The target is a nucleotidyltransferase domain-containing protein from Rheinheimera.

Target sequence: MNKVLSYGLPEQVVQAIQLVLSQYPQVRSAVLYGSRAKGNFREGSDIDLTLKTDPSADTALLLQIENQLDELNTPYQFDLSLFHHITNPGLIEHISRVGVNFYPVAN

Starting minibinder sequence: DRGIRAIFDFLERYLRDGELSSLFSPHARELMERVRGAPASTIRLFLYKAYRRIRRRSEEYPIPDEVLEAIRSAPDEDLRELLEELERAAQ

Co-folded model of the target and the binder:
């Protein structure tokens, strides 16, 4: 039986996501935001993650990571972004206000 | 060819029957603009993900697997046209 950790996600799912991210040295951290970070998510809510990366990370790398996450065959949908590509001020403010460090795992 | 026809038929129906803009996050629109200048393989990944998201959220008009598979096999030149149509529909 999977234990639900934070944000409505089973521990096994959280660990699988973190393992995928660890395979990409360009990814320095990931911040969870949106309804799951706020705690008002619904059953079908996306997993909203923004990746803080080396500046060299591009759209092709982003989509490669997202595809690998989709291949985990979880019931969840991922909505990934590169933080340095976000220009929407409302989104940047939201991430700053409600974002939770998701990756790396705290020592 | 016939796979691409299915994709265009879906877009025409969806544009007439509802709005796609509510299905995309604000950062997804920024991503679409970045993808326009990307190689075809990157555009294909983006389109596949976008249509999977629409299918998941489209209770009234479920996208058949045939449409998703057409994206995976579409010629490179068709992918740019599909991206343009999706971008227009999402506004």
């Amino acid at each position: 039986m999977n234990k639900v950790l934070s944000y409505g996600l089973p521990e096994q799912v959280v660990q699988a996501i973190q393992l995928v991210l660890s395979q990409y040295p360009q990814v320095r951290s990931a911040v969870l935001y949106g309804s799951r970070a706020k705690g008002n998510f619904r059953e079908g809510s996306d997993i909203d993650l923004t990746l803080k990366t080396d500046p060299s990370a591009d759209t092709a790398l982003l989509l490669q990571i997202e595809n690998q996450l989709d291949e985990l065959n979880t019931p969840y949908q991922f909505d990934l972004s590169l933080f340095h590509h976000i220009t929407n001020p409302g989104l940047i403010e939201h991430i700053s206000r409600v974002g939770v460090n998701f990756y790396p795992v705290a020592n | 060819d016939r796979g691409i026809r299915a994709i265009f038929d879906f877009l025409e129906r969806y544009l007439r029957d509802g709005e796609l803009s509510s299905l995309f996050s604000p950062h997804a629109r920024e991503l679409m603009e970045r993808v326009r200048g990307a190689p075809a393989s990157t555009i294909r990944l983006f389109l596949y993900k976008a249509y999977r998201r629409i299918r998941r959220r489209s209770e009234e008009y479920p996208i058949p697997d045939e449409v998703l598979e057409a994206i995976r096999s579409a010629p490179d030149e068709d992918l740019r046209e599909l991206l343009e149509e999706l971008e227009r529909a999402a506004q």

All structures and effects on binding described here are computed predictions, untested by experiment.

Q: Is the binder with Glu30→Asp and Phe46→Met predicted to be stronger than the starting design?

A: No, weaker, and it cannot be placed reliably on the target. In the starting binder, Glu30 on helix 3 hydrogen-bonds to the side chain of target Thr87 and the backbone of Thr87 and Asn88, while Phe46 on helix 4 rests against target Leu63. The shorter aspartate may not reach that loop, and methionine may cover the leucine less well. Either substitution could be responsible.

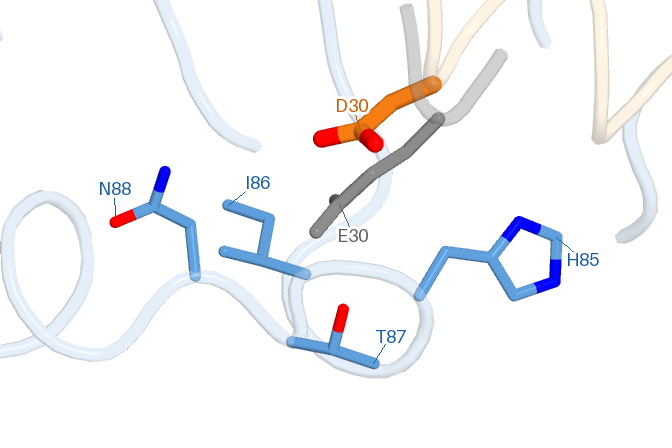
Glu30→Asp overlaid on the earlier pose, with the old side chain gray, the new one orange, and target His85, Ile86, Thr87 and Asn88 blue. Throughout, dashed lines are the polar contacts of just the one model drawn; only those that persist from model to model count as bonds in the text.

Q: Is the predicted effect of binder Glu30→Arg with Leu31→Tyr affinity-enhancing, affinity-reducing or affinity-neutral?

A: Affinity-reducing, with no dependable bound structure. Arginine puts a hydrogen-bond donor where glutamate can accept bonds from the target's backbone. Next door on binder helix 3, tyrosine replaces a leucine that lies against target Thr59. Mismatched polarity and excess bulk are both plausible causes.

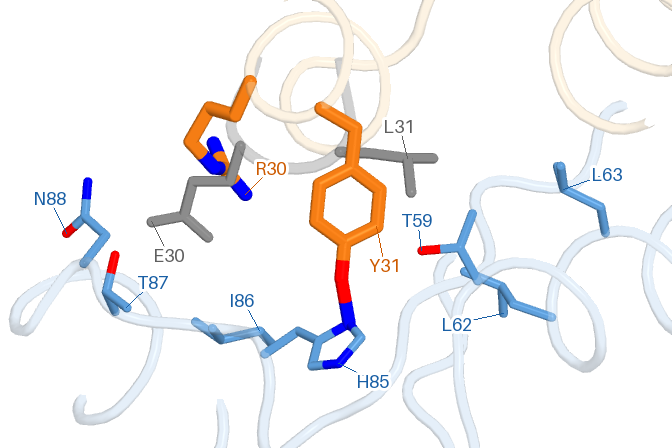
Glu30→Arg and Leu31→Tyr, with target Thr59, Leu62, Leu63 and His85 through Asn88.

Q: Is the target expected to be bound less tightly after Leu31→Ala alone in the binder?

A: Yes, less tightly, and the binder's placement becomes uncertain. Alanine's methyl group probably cannot fill the space that leucine occupies against target Thr59.

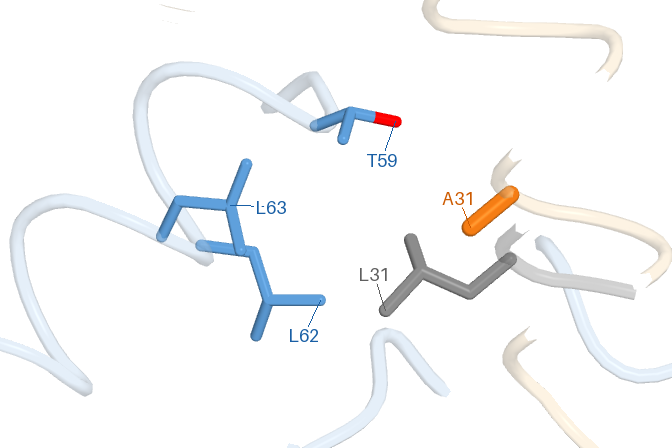
Leu31→Ala beside target Thr59, Leu62 and Leu63.

Q: Is the Arg34→Val mutant modelled as a stronger binder than the running best?

A: No, weaker. Arg34, on binder helix 3, both lies against and hydrogen-bonds to target His85, whereas the mutant gives no trustworthy complex. Valine is short and its side chain cannot form hydrogen bonds, so it likely replaces neither role.

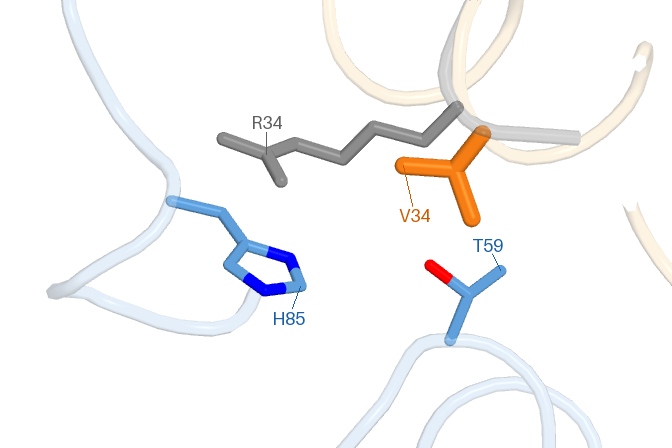
Arg34→Val overlaid on the earlier pose, near target Thr59 and His85.

Q: Does binder Phe46→Asn enhance predicted affinity, reduce it or leave it unchanged?

A: It reduces it, and leaves the binding geometry unresolved. A small polar amide is probably a poor substitute for the aromatic ring that covers the hydrophobic side chain of target Leu63.

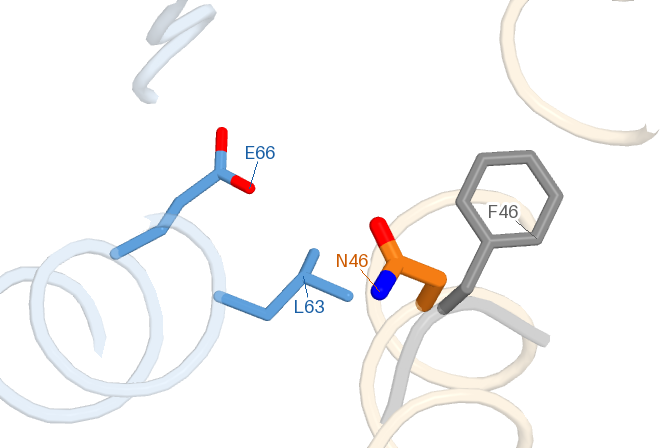
Phe46→Asn overlaid on the earlier pose, near target Leu63 and Glu66.

Q: Will the modelled hold on the target be looser after binder substitutions Val35→Ile and Phe46→Gln?

A: Yes, looser, so the starting design remains the running best. Val35 on binder helix 3 only grazes target Thr59 and Leu63, and the mutant's contacts cannot be read with confidence. Losing the ring against Leu63 would fit the previous result, although the larger isoleucine may contribute.

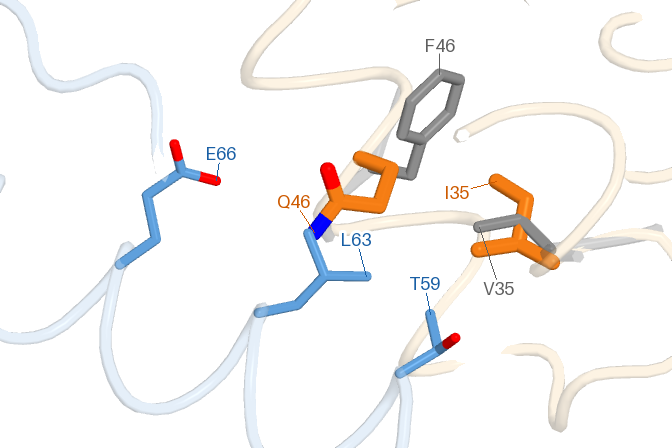
Val35→Ile and Phe46→Gln overlaid on the earlier pose, with target Thr59, Leu63 and Glu66.

Q: Is the mutant with His27→Pro and Ala90→Ile a stronger predicted binder than the running best?

A: Yes, stronger, and both substitutions are carried forward. His27 on binder helix 3 hydrogen-bonds to target Asp79 and touches Ser81 and Leu91. Proline keeps only the Leu91 contact, while binder Leu31 gains contact with target Leu62. Proline often suits the beginning of a helix and may help this one settle against the target. Binder position 90, on helix 6, has no lasting target contact before or after, but the two substitutions are not tested apart, so neither can take the credit.

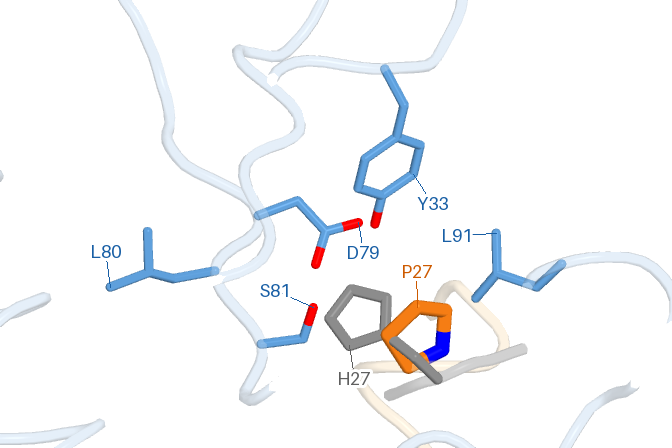
His27→Pro among target Tyr33, Asp79, Leu80, Ser81 and Leu91.

Q: How does binder Glu85→Ala come out in the predictions: affinity-enhancing, affinity-reducing or affinity-neutral?

A: Roughly affinity-neutral, and it is not kept. Neither side chain at this helix 6 position steadily engages the target. Elsewhere, the salt bridge from binder Arg52 to target Asp70 disappears, which suggests that this pairing contributes little.

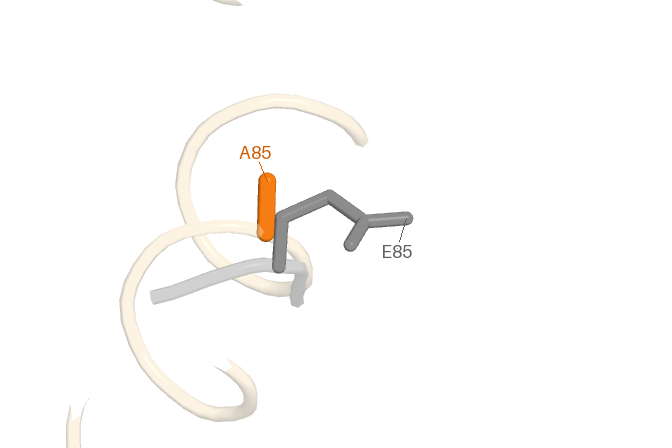
Glu85→Ala in the binder, with no target residue near enough to be drawn.

Q: Is the target predicted to be bound less tightly after binder Arg56→Phe?

A: No, more tightly, and this mutant becomes the running best. Arg56 on binder helix 4 hydrogen-bonds to the backbone of target Pro75 and leans on Gln77. Phenylalanine gives up the bond and lies against both residues. Binder Thr42 also gains contact with target Thr59, and binder Arg57 bonds to the backbone of target Gly44. Aromatic rings fit well against proline, which may explain part of the gain.

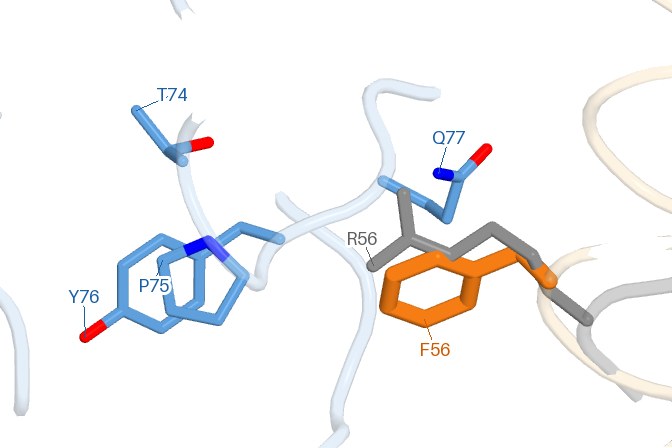
Arg56→Phe beside target Thr74, Pro75, Tyr76 and Gln77.

Q: Does Arg34→Tyr give a stronger computed binder than the running best?

A: No, a far weaker one, with no reliable bound arrangement. In the running best, binder Arg34 lies along target His85 and hydrogen-bonds to its backbone. Since both small valine and bulky tyrosine do worse, the site seems to need arginine's flexible reach and hydrogen-bonding tip.

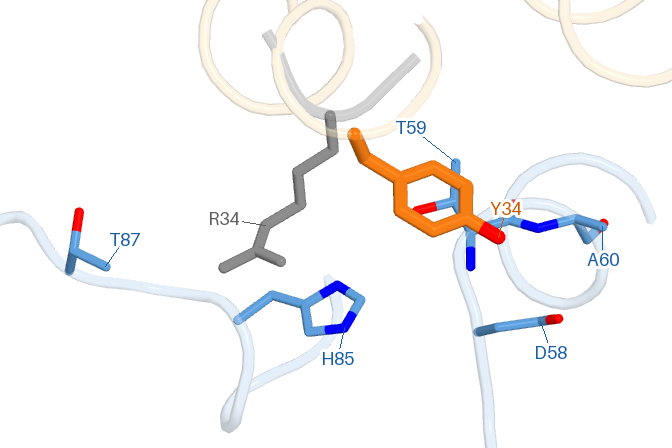
Arg34→Tyr overlaid on the earlier pose, with target Asp58, Thr59, Ala60, His85 and Thr87.

Q: Are binder Leu31→Phe and Arg34→His together expected to be affinity-enhancing, affinity-reducing or affinity-neutral?

A: Strongly affinity-reducing, and the new contacts are uncertain. Binder Leu31 fits against target Thr59 and Leu62, where a rigid ring may be awkward, and histidine may be too short to reproduce arginine's bond to target His85. The loss cannot be divided between them.

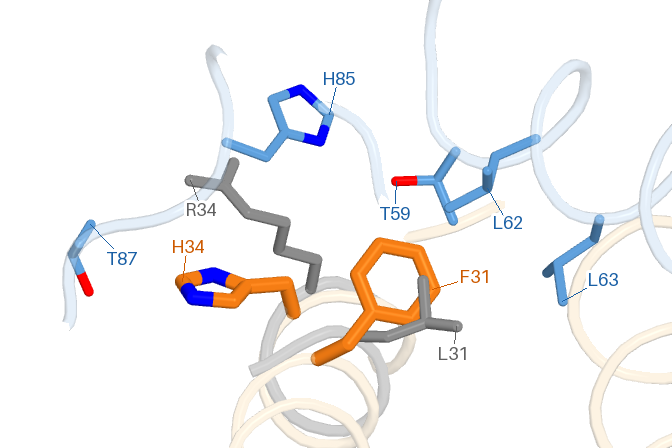
Leu31→Phe and Arg34→His overlaid on the earlier pose, near target Thr59, Leu62, Leu63 and His85.

Q: Will the target be held less tightly, by prediction, after binder Lys49→Val?

A: No, about equally tightly, and lysine stays. Lys49 on binder helix 4 forms a salt bridge with target Glu66. Valine loses the charge pairing but touches both Glu66 and Asn67. Meanwhile binder Arg53 gains contact with target Gln77 and a hydrogen bond to the Phe78 backbone, and binder Thr42 parts from target Thr59. These gains and losses may roughly cancel.

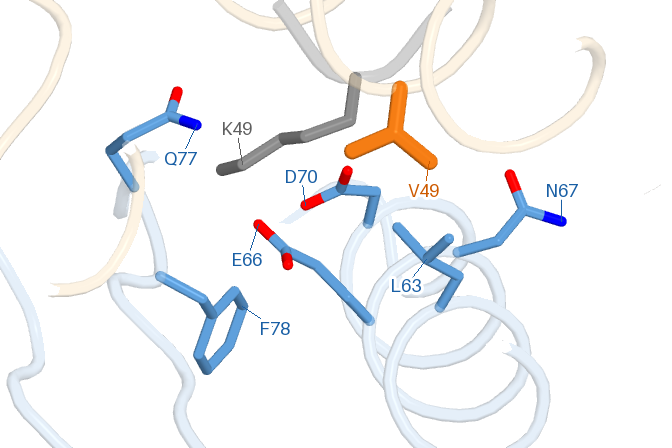
Lys49→Val among target Leu63, Glu66, Asn67, Asp70, Gln77 and Phe78.

Q: Is the Lys49→Tyr mutant expected to be a stronger binder than the running best?

A: No, far weaker, and no convincing complex emerges. Tyrosine cannot form the salt bridge with target Glu66, but neither can valine, which is tolerated. The likelier problem is fitting a large ring into this part of the interface.

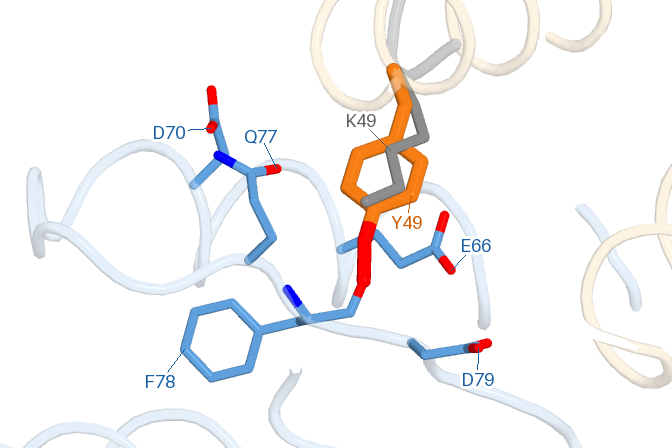
Lys49→Tyr near target Glu66, Asp70, Gln77, Phe78 and Asp79.

Q: Which predicted category fits binder Ala28→Arg: affinity-enhancing, affinity-reducing or affinity-neutral?

A: Affinity-enhancing, and it joins the running best. Ala28 on binder helix 3 scarcely reaches target Asp79. Arginine lies against that residue and forms salt bridges with both it and target Glu66, while binder Lys49 gains close contact with target Asp70. A long, positively charged side chain appears to make use of an acidic patch that alanine leaves unengaged.

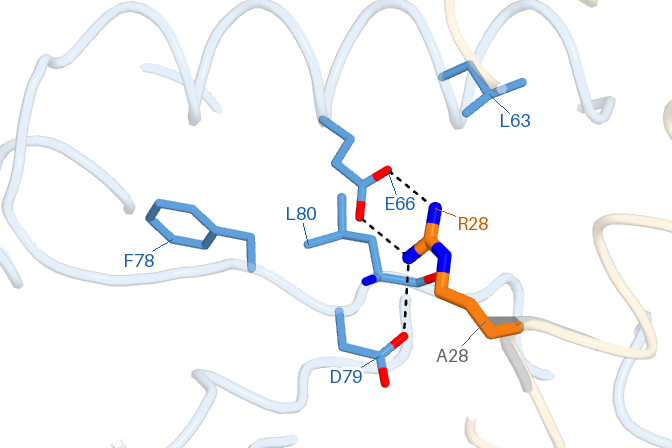
Ala28→Arg with target Leu63, Glu66, Phe78, Asp79 and Leu80.

Q: Is binding predicted to be less tight after Glu30→Leu and Val35→Ile in the binder?

A: Yes, far less tight, and the mutant has no well-defined position on the target. Binder Glu30 nestles against target Ile86 and Thr87 while hydrogen-bonding to Thr87 and Asn88. Leucine's side chain cannot supply those bonds, which is a likely cause. However, isoleucine at binder position 35, on the fringe of target Thr59 and Leu63, is not tested alone and may share the blame.

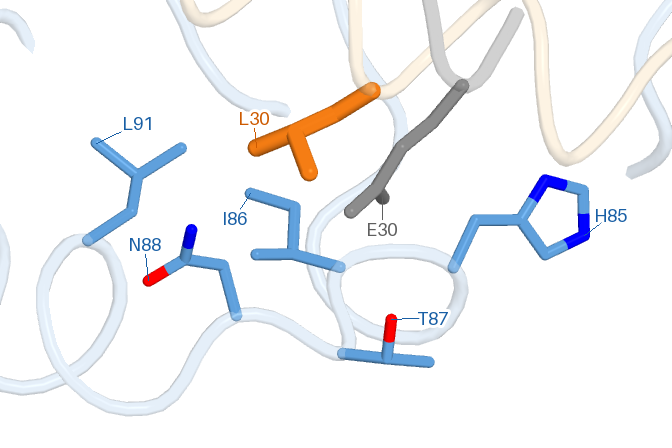
Glu30→Leu overlaid on the earlier pose, near target His85, Ile86, Thr87, Asn88 and Leu91.

Q: Do Thr42→Ala and Phe56→Arg make a stronger modelled binder than the running best?

A: Yes, stronger, and both are kept. On binder helix 4, Thr42 touches target Thr59 and Ala60, whereas alanine touches only Ala60. Binder Leu31 also loses contact with Thr59. Binder Phe56 by now meets only target Gln77, and the restored arginine keeps that contact while recovering the hydrogen bond to the Pro75 backbone.

The contacts do not fully explain the gain, given that the opposite exchange at position 56 helps in an earlier background. Alanine may be responsible, or the preference at 56 may have shifted with the arrival of binder Arg28.

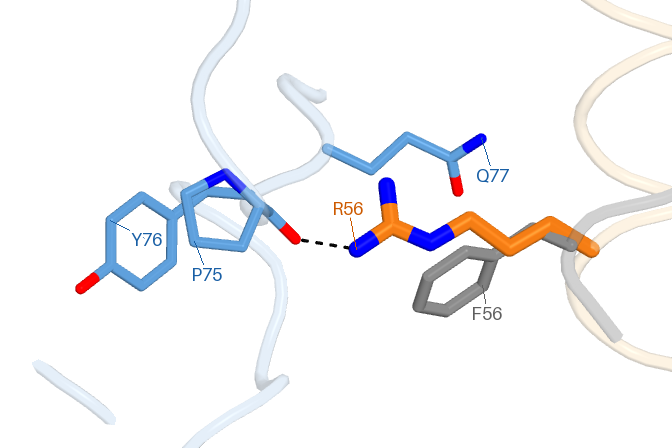
Phe56→Arg beside target Pro75, Tyr76 and Gln77.

Q: Is binder Lys49→Arg computed to be affinity-enhancing, affinity-reducing or affinity-neutral?

A: Strongly affinity-reducing, so it is dropped. In the running best, Lys49 forms salt bridges with target Glu66 and Asp70 and hydrogen-bonds to the backbone of target Phe78. Arginine retains only the interactions with Asp70. Taken with valine and tyrosine, this suggests that fit matters more than charge here, and that arginine's broad tip cannot sit where lysine's compact one does.

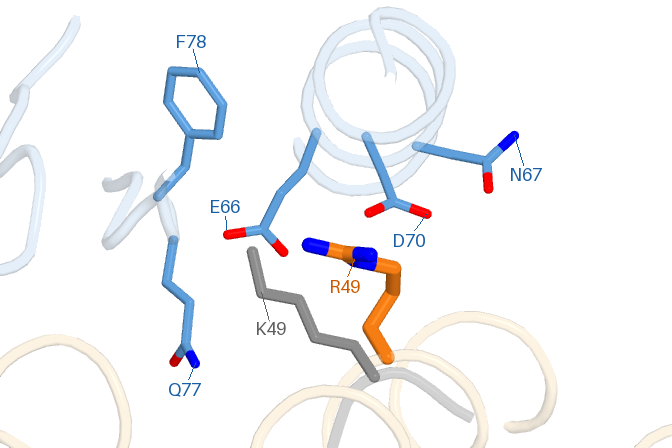
Lys49→Arg among target Glu66, Asn67, Asp70, Gln77 and Phe78.

The best design overall carries His27→Pro, Ala28→Arg, Thr42→Ala and Ala90→Ile, with position 56 back at its original arginine. It is predicted to bind far better than the starting design, and its interface is modelled with confidence.

Final sequence: DRGIRAIFDFLERYLRDGELSSLFSPPRRELMERVRGAPASAIRLFLYKAYRRIRRRSEEYPIPDEVLEAIRSAPDEDLRELLEELERAIQ

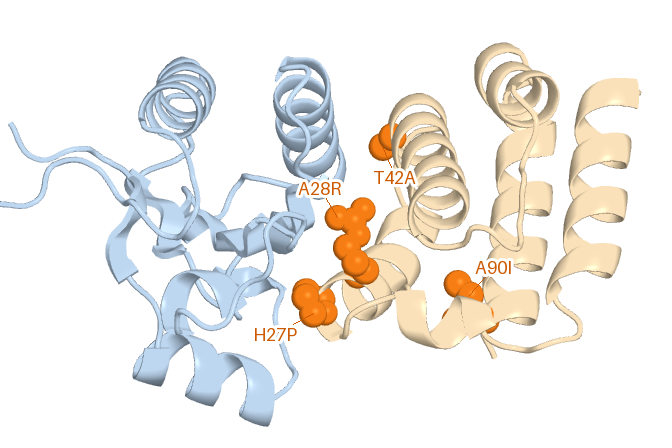
The whole final complex, with the target pale blue, the binder pale orange and the side chains that differ from the start as orange spheres.

For this target, the predictions favor a binder that uses helices 3 and 4 to combine positive charge with closely fitted nonpolar side chains. On helix 3, they favor arginine at 28 for target Glu66 and Asp79, glutamate at 30 for the target's Thr87 and Asn88 loop, leucine at 31 against target Leu62, and arginine at 34 along target His85. On helix 4, they favor phenylalanine at 46 over target Leu63 and lysine at 49 between target Glu66 and Asp70.

Binder Pro27 against target Leu91 and binder Ala42 against target Ala60 belong to favorable pairs of substitutions, though neither is assessed alone. Binder position 56 can take arginine or phenylalanine beside target Pro75 and Gln77. The remaining contacts come from binder residues that are never varied: Ser25 with target Asp79, Leu45 with target Leu63 and Asn67, and Arg53 and Arg57 chiefly with target Asp46.

The predictions argue against shrinking binder Leu31, replacing Arg34, making position 46 polar, or putting a bulky-ended side chain at 49, even one of the same charge. Replacing binder Glu30 also looks risky, although that evidence comes only from paired substitutions.